# Tuning a nanobody against FliW

The target is flagellar assembly factor FliW from Ruthenibacterium.

Target sequence: MKYQTRDFGEVEIEQERILQFAAPILGYEKYQSYTLLYDKEAGPGLVWLQSLEDKNVCFILIDPAVLPMEYKPMIPQEDAEILGEGELLCLPIASIPQDLKRATVNLRSPIVVNIQTRKAMQVVLPKEFPTRLPLFKEEEEC

Starting nanobody, numbered sequentially rather than by an antibody scheme: QVQLVESGGGLVQAGGSLRLSCAASGSTSKPRFTGWYRQAPGKQRELVAAIDLLGDIDYADSVKGRFTLSRDNAKNTVYLQMNSLKPEDTAVYYCNVEARRDYWGQGTQVTVSS

Structure prediction before any mutation:
Amino acid sequence: MKYQTRDFGEVEIEQERILQFAAPILGYEKYQSYTLLYDKEAGPGLVWLQSLEDKNVCFILIDPAVLPMEYKPMIPQEDAEILGEGELLCLPIASIPQDLKRATVNLRSPIVVNIQTRKAMQVVLPKEFPTRLPLFKEEEEC
Amino acid sequence: QVQLVESGGGLVQAGGSLRLSCAASGSTSKPRFTGWYRQAPGKQRELVAAIDLLGDIDYADSVKGRFTLSRDNAKNTVYLQMNSLKPEDTAVYYCNVEARRDYWGQGTQVTVSS
Repeated sequence: MKYQTRDFGEVEIEQERILQFAAPILGYEKYQSYTLLYDKEAGPGLVWLQSLEDKNVCFILIDPAVLPMEYKPMIPQEDAEILGEGELLCLPIASIPQDLKRATVNLRSPIVVNIQTRKAMQVVLPKEFPTRLPLFKEEEEC
Repeated sequence: QVQLVESGGGLVQAGGSLRLSCAASGSTSKPRFTGWYRQAPGKQRELVAAIDLLGDIDYADSVKGRFTLSRDNAKNTVYLQMNSLKPEDTAVYYCNVEARRDYWGQGTQVTVSS
């Protein structure tokens, strides 16, 4: 089915690629259907979580494989049961300002996706997880 | 770091088949985004087939129904089965893995004669 997006224009999304949010993203409670979009030119590890209900609602997620440390948080059993049986993928949300050097990632409240059921939710992790981890090191050359 | 070893290219007559392989090795765990790109002389590199974070596979329109991407996670290897090959499929085929960095293989030549 075809959908309008702000950043990707019109996209055709197969039903099996639709993520259904079993619990909403904080502040976006009326949106439940999303999909993942990718832009190879933007660099590795960036993933767009695009609402299929509002073209202007889109989150940038980070593939944990590009993080400077291992990110495999334990998902609370209550949340995992809501998502169903299957492999869980944890995708933290990035904050990307105009100055890309200031980009951060919220490791405390990731989007968690069950690959098999295609259910998703935002999960809140213990306070030890940072909410504004820099994506880029300050000493990295331009 | 990830090292990619491609194999399976060569010369084949139109209508024939080839199977490309890309084995990943190194310190990184299973790659999350893996695919094949190709570049013909004088053209830009284009996507052929890729598997995403959720395991969904995207194919270029020009290869749909003829090419099949598959993955053997136990061997850290992806395969591209290329059937019903056409002269316009002639290109250098590159394996790509997105992890901490964007990794590319050295390329393998596929030549389809008319």

All structures here are predicted, and every effect on binding is computed from them rather than measured.

## Trial 1: R32I, D58Y, R100V

Problem: The binder's R32 and D58 form salt bridges with target D63 and R17 respectively, and its R100 hydrogen-bonds to the target's L67 backbone. What happens when all three lose their charge?

Solution: The mutations are predicted to be harmful, so the starting nanobody remains the working design. I32 lies against target Y38, G45, V47 and D63, Y58 hydrogen-bonds to target R17, and V100 meets target A65. These contacts apparently fail to repay the lost polar pairings.

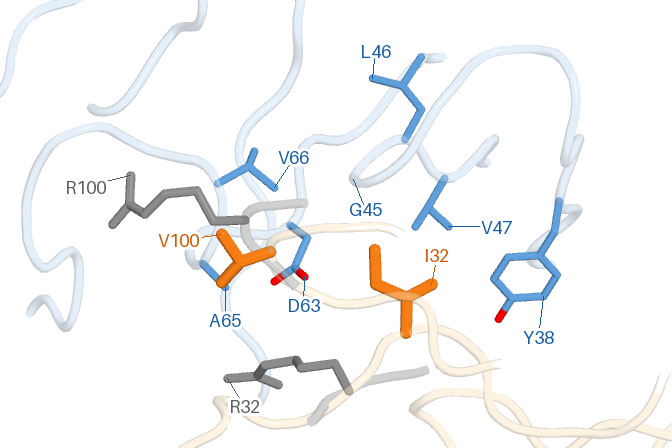
R32I and R100V near target Y38, V47, D63 and A65, with old side chains gray, new ones orange and target residues blue. These views use one predicted model apiece and draw its polar contacts as dashes; the description keeps to bonds found in a majority of the models.

## Trial 2: L53I, D58G, R100T

Problem: Binder L53 rests on target Y38 and L89, while D58 and R100 hold target R17 and L67. How do isoleucine, glycine and threonine compare?

Solution: They are predicted to be harmless but bring no gain, and are not kept. I53 reaches more hydrophobic target residues, G58 has no lasting contact, and T100 only grazes the target. Either the D58 salt bridge is dispensable or the extra packing offsets its loss.

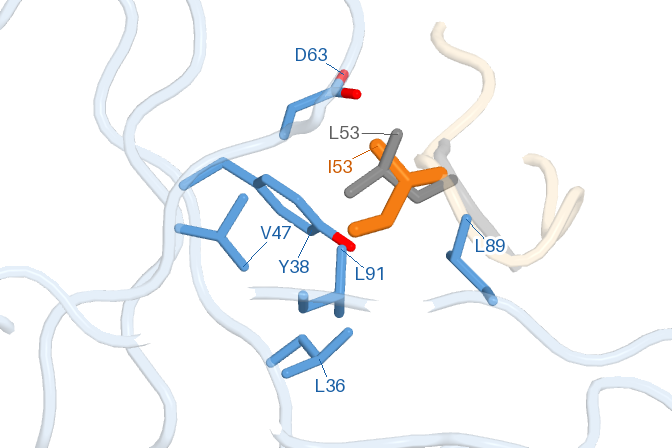
L53I among target L36, Y38, V47, L89 and L91.

## Trial 3: L54N, D102E

Problem: Binder L54 sits against target L36 and R118, with a backbone hydrogen bond to the latter, and D102 pairs with target K40. What do a polar amide and a longer acid do here?

Solution: They are expected to hurt badly and are dropped. The nanobody can no longer be placed reliably on FliW, possibly because asparagine suits leucine's hydrophobic surroundings poorly.

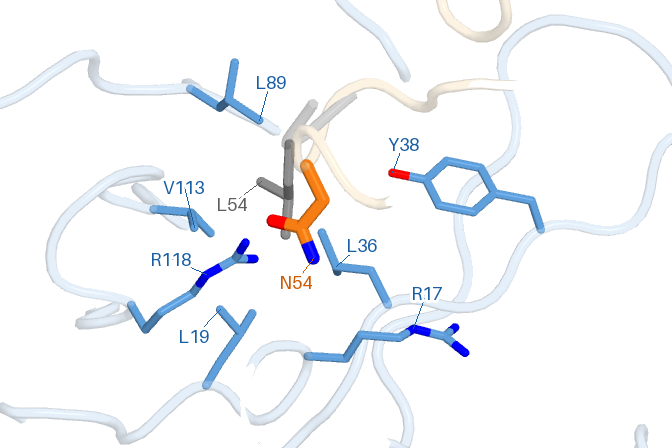
L54N near target L19, L36, V113 and R118.

## Trial 4: D52Y, I57D, D102Q

Problem: Binder D52 hydrogen-bonds to target Y38, I57 makes a backbone hydrogen bond to target R17, and D102 pairs with target K40. What comes of rearranging these charges?

Solution: The set is predicted to be very harmful and is discarded. With no trustworthy model of the complex, the damage cannot be traced to any one mutation.

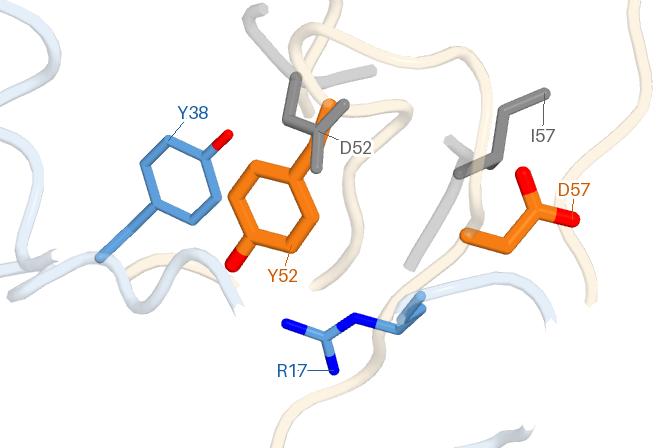
D52Y and I57D beside target R17 and Y38.

## Trial 5: R32M, I57Y, E98I

Problem: Binder R32 and E98 form salt bridges with target D63 and K40, and I57 has its backbone bond to target R17. How do methionine, tyrosine and isoleucine fare?

Solution: These mutations are expected to hurt severely, and the working design stands. No convincing binding arrangement emerges. Removing two charged partners at once may contribute, as may the bulk of Y57.

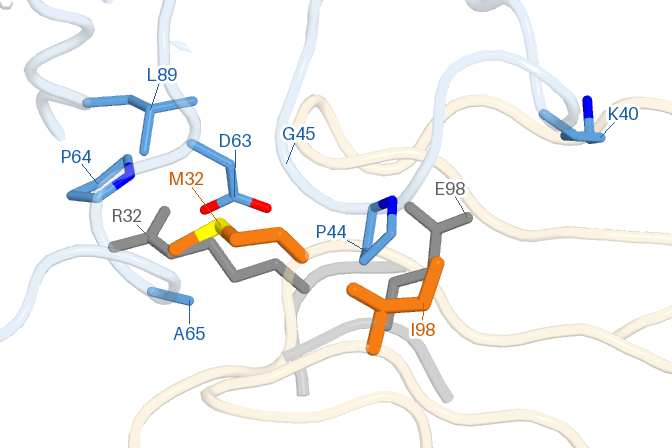
R32M and E98I near target K40, P44 and D63.

## Trial 6: L54F, I57V

Problem: Binder L54 contacts target L36 and R118, and I57 bonds to target R17. What if both stay hydrophobic but change size?

Solution: The pair is predicted to be very harmful and is set aside. The binder's placement becomes uncertain, which hints that shape matters here as well as hydrophobicity.

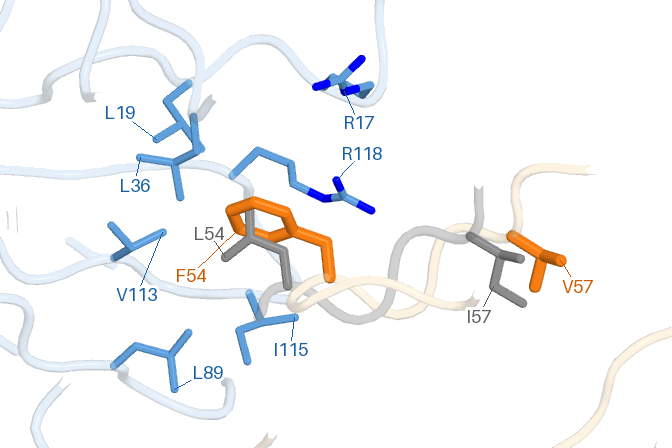
L54F and I57V near target R17, L36 and R118.

## Trial 7: P31N, E98A

Problem: Binder P31 has no lasting contact, while E98 pairs with target K40 and leans on target P44. What follows from replacing the proline and trimming the acid?

Solution: This is expected to help, and both mutations enter the working design. The binder shifts, with N31 brushing target E87, L89 and I115, and both A98 and F33 resting on target P44. Binder R32 leaves target D63 for A65. The new seating may be favorable, but with salt bridges lost, the contacts offer no clear explanation.

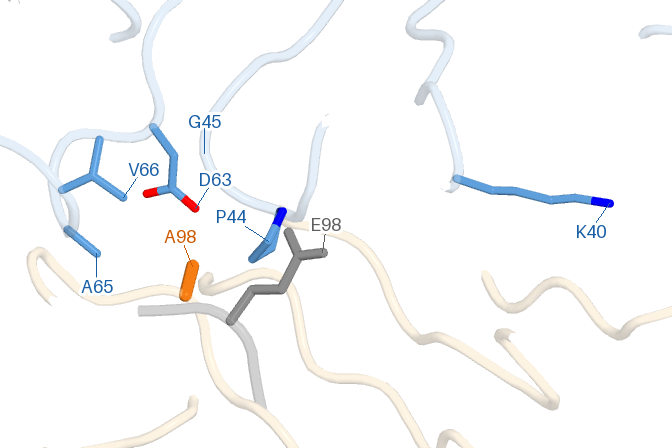
E98A near target K40, P44 and D63.

## Trial 8: R32V, F33V, D56I

Problem: Binder R32 now touches target A65, F33 covers target Y38 and P44, and D56 forms a salt bridge with target R118. How do three branched hydrophobic residues perform?

Solution: They are predicted to be harmful and are not adopted. V32 still meets target A65, but V33 hardly reaches target Y38, and I56 lies on target E16 and R17. Thinner packing and the missing salt bridge are plausible costs.

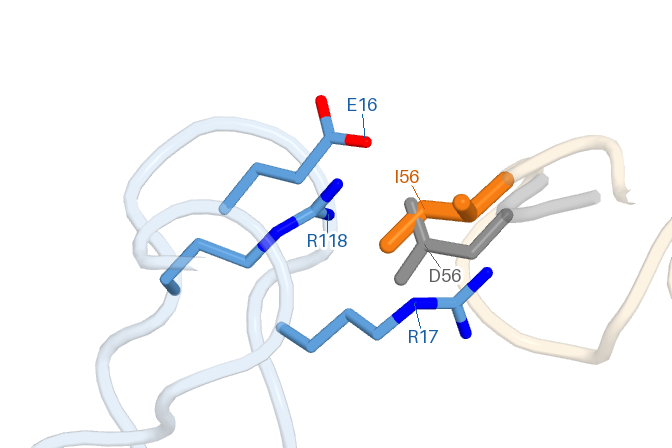
D56I beside target E16, R17 and R118.

## Trial 9: L53V, L54F

Problem: Binder L53 contacts target Y38, D63 and L89, while L54 contacts target L36, V113 and R118. What if the first shrinks and the second grows?

Solution: The exchange is expected to hurt badly, so both leucines stay. F54 adds target L19 and I115 but loses the backbone hydrogen bond to target R118, and V53 retains only target L89. The larger ring may push this binder loop out of position.

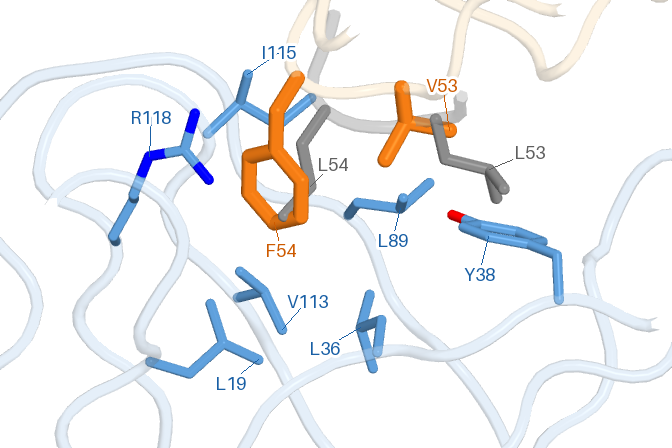
L54F and L53V among target L19, L36, L89, I115 and R118.

## Trial 10: F33S, R100S

Problem: Binder F33 lies against target Y38 and P44, and R100 against target V66 and P68. What does serine do at both positions?

Solution: The mutations are predicted to be harmful and are left behind. Neither serine holds a contact, the binder moves, and its L53 comes off target Y38. Serine is probably too small to supply the packing.

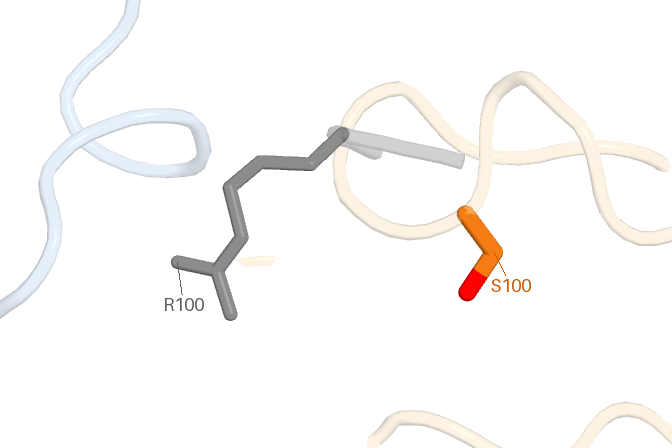
R100S, with the old binder overlaid on the new pose and no target residue near enough to draw.

## Trial 11: K30R, D58H, R100F

Problem: Binder K30 and D58 form salt bridges with target E87 and R17, while R100 rests on target V66 and P68. How does the interface respond to these replacements?

Solution: They are expected to hurt, leaving the working design as it is. R30 and F100 hydrogen-bond to the target backbone at L67 and A65, while H58 only skims target R17. The binder shifts and its F33 loses target Y38 and P44, which may outweigh the new bonds.

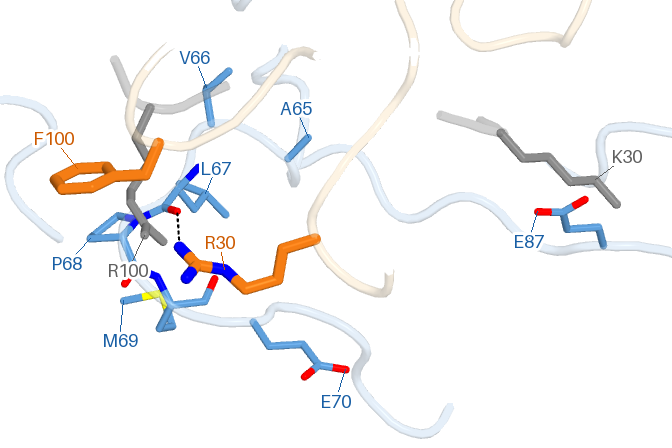
R100F and K30R near target A65, L67, P68, E70 and E87.

## Trial 12: N31Y, L53D, R100I

Problem: Binder N31 brushes target E87, L89 and I115, L53 touches target Y38, D63 and L89, and R100 meets target V66 and P68. What is the effect of changing all three?

Solution: The combination is predicted to be very harmful and is rejected. No dependable complex results. One suspect is D53, which would put a negative charge near the target's hydrophobic L89 and acidic D63.

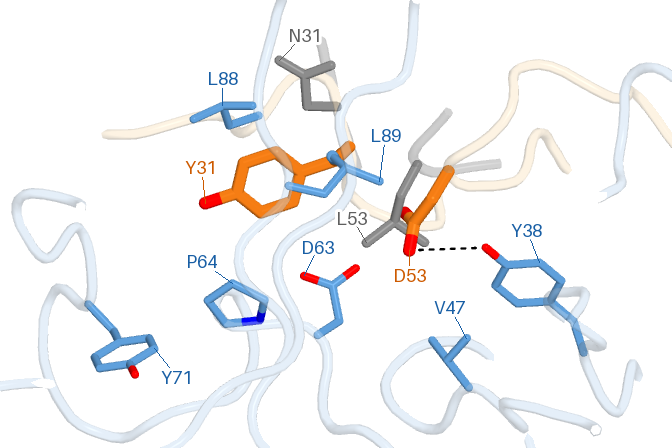
L53D and N31Y near target Y38, D63 and L89.

## Trial 13: L54Q, R100Y

Problem: Binder L54 nestles against target L36, V113 and R118, and R100 against target V66 and P68. How do glutamine and tyrosine serve?

Solution: They are expected to hurt greatly, and neither is kept. In a shifted complex, Y100 runs along the target loop from A65 to P68. Q54 hydrogen-bonds to target Y38 but gives up target V113 and R118, suggesting that a polar side chain cannot fill leucine's role.

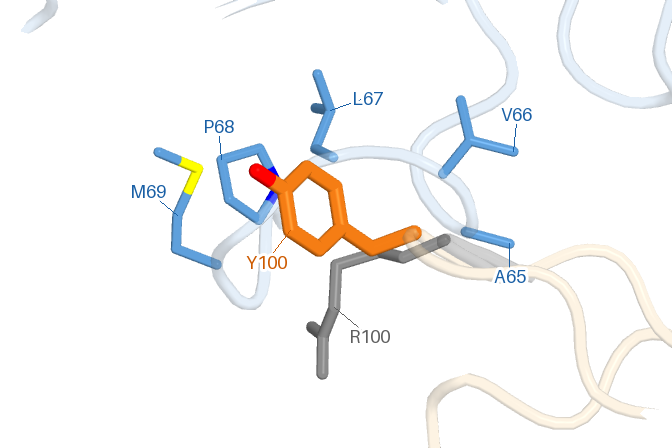
R100Y alongside target A65, V66, L67 and P68.

## Trial 14: F33I, A98E, A99D

Problem: Binder F33 touches target Y38 and P44, A98 also meets target P44, and A99 grazes target A65 and V66. What do an isoleucine and two acids bring?

Solution: Together they are predicted to be helpful, and all three join the working design. I33 keeps target Y38, the restored E98 pairs with target K40, and D99 makes only glancing contact. Binder Y37 returns to target K40, and R32 to target D63. The recovered salt bridges may explain the gain, though no single mutation can be credited.

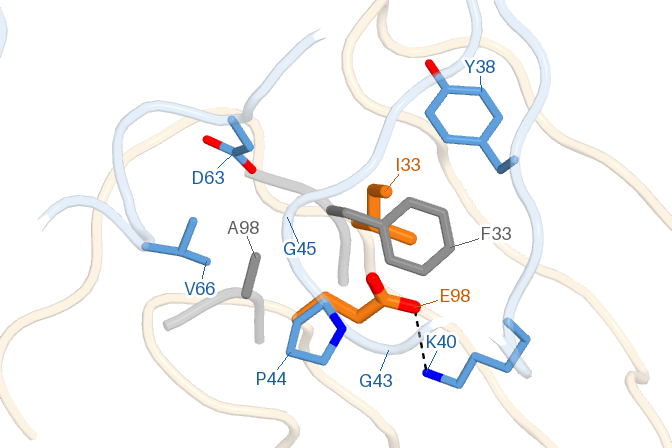
A98E and F33I near target Y38, K40 and P44.

## Trial 15: D56S, R100S

Problem: Binder D56 leans on target R17 and pairs with target R118, while R100 now only skims target A65 and V66. What happens when both become serine?

Solution: This is expected to hurt badly and is not carried forward. S56 still touches target R17, but the salt bridge is gone and S100 holds nothing. The binder shifts, taking its I33 off target Y38. Losing an acid between two target arginines seems the likelier cause.

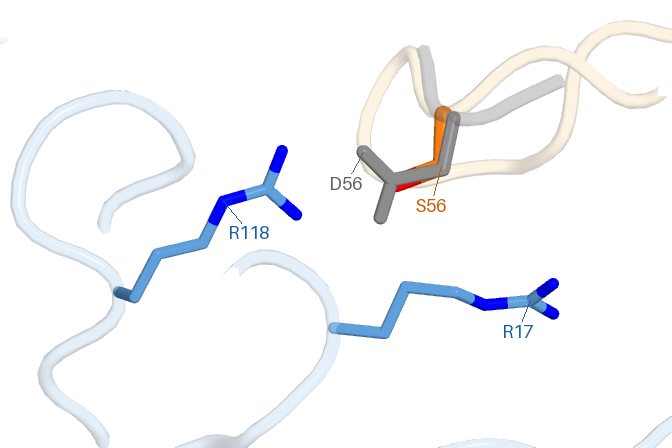
D56S beside target R17 and R118.

## Trial 16: L54I, N96H

Problem: Binder L54 contacts target L36 and R118, and N96 hydrogen-bonds to target K40. How do leucine's isomer and a histidine compare?

Solution: The pair is predicted to be very harmful, so the working design is unchanged. I54 preserves leucine's contacts and adds target I115, but H96 scarcely reaches target K40, and binder W104 loses that lysine too. Disruption around the lysine may be responsible, although isoleucine's branching could also matter.

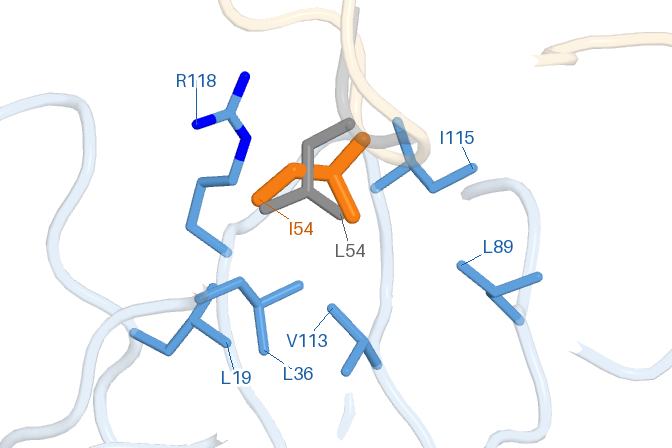
L54I among target L36, I115 and R118.

## Trial 17: D52F, R101Y

Problem: Binder D52 lies against target Y38, and R101 lightly touches target P44. What if both charged residues become aromatic?

Solution: The mutations are expected to help, and both are kept. F52 rests on target Y38, Y101 remains marginal, and binder L54 gains target L19 and V113. A phenyl ring may suit the target's tyrosine better than an acid does, but its effect is not separated from that of Y101.

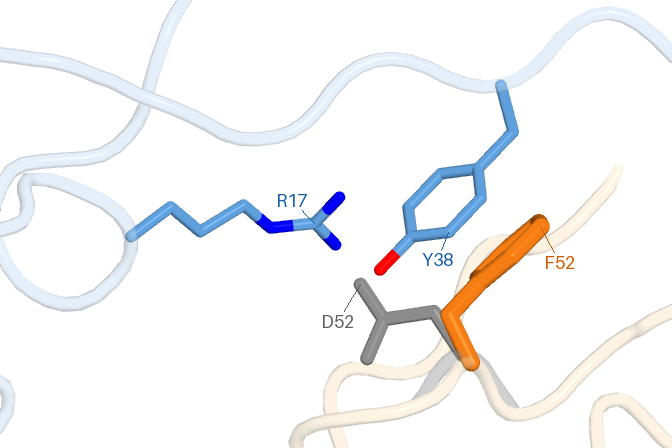
D52F beside target R17 and Y38.

## What FliW wants from a binder

The best design carries P31N, F33I, D52F, A99D and R101Y. It is predicted to bind far better than the starting nanobody, with a confidently modelled interface.

Final sequence: QVQLVESGGGLVQAGGSLRLSCAASGSTSKNRITGWYRQAPGKQRELVAAIFLLGDIDYADSVKGRFTLSRDNAKNTVYLQMNSLKPEDTAVYYCNVEDRYDYWGQGTQVTVSS

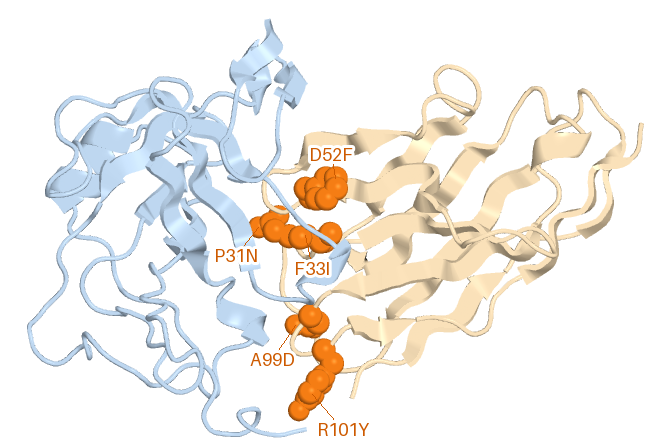
The final complex, with FliW pale blue, the binder pale orange and side chains that differ from the start as orange spheres.

The predictions favor leucine at binder position 54, against target L19, L36, V113 and R118, with a backbone hydrogen bond to that arginine. Every trial replacing it, whether with asparagine, glutamine, phenylalanine or isoleucine, is predicted to be very harmful, although each includes a second mutation. Nearby, the best design covers target Y38 with hydrophobic side chains at binder positions 33, 52 and 53.

They also favor acids facing the target's positive charges. Binder D56 pairs with target R118, and D58, seemingly more negotiable, with target R17, which also takes a backbone hydrogen bond from binder I57. Target K40 is enclosed by the binder's acidic E98 and D102, hydrogen-bonding N96, and aromatic Y37 and W104.

The predictions disfavor combinations that remove the acid at binder position 56, put one at 53, or cut position 33 down to valine or serine. Extra contacts from binder position 100 to the target loop around L67 never come with a predicted gain. Because mutations are always tested in groups, each of these preferences remains an inference.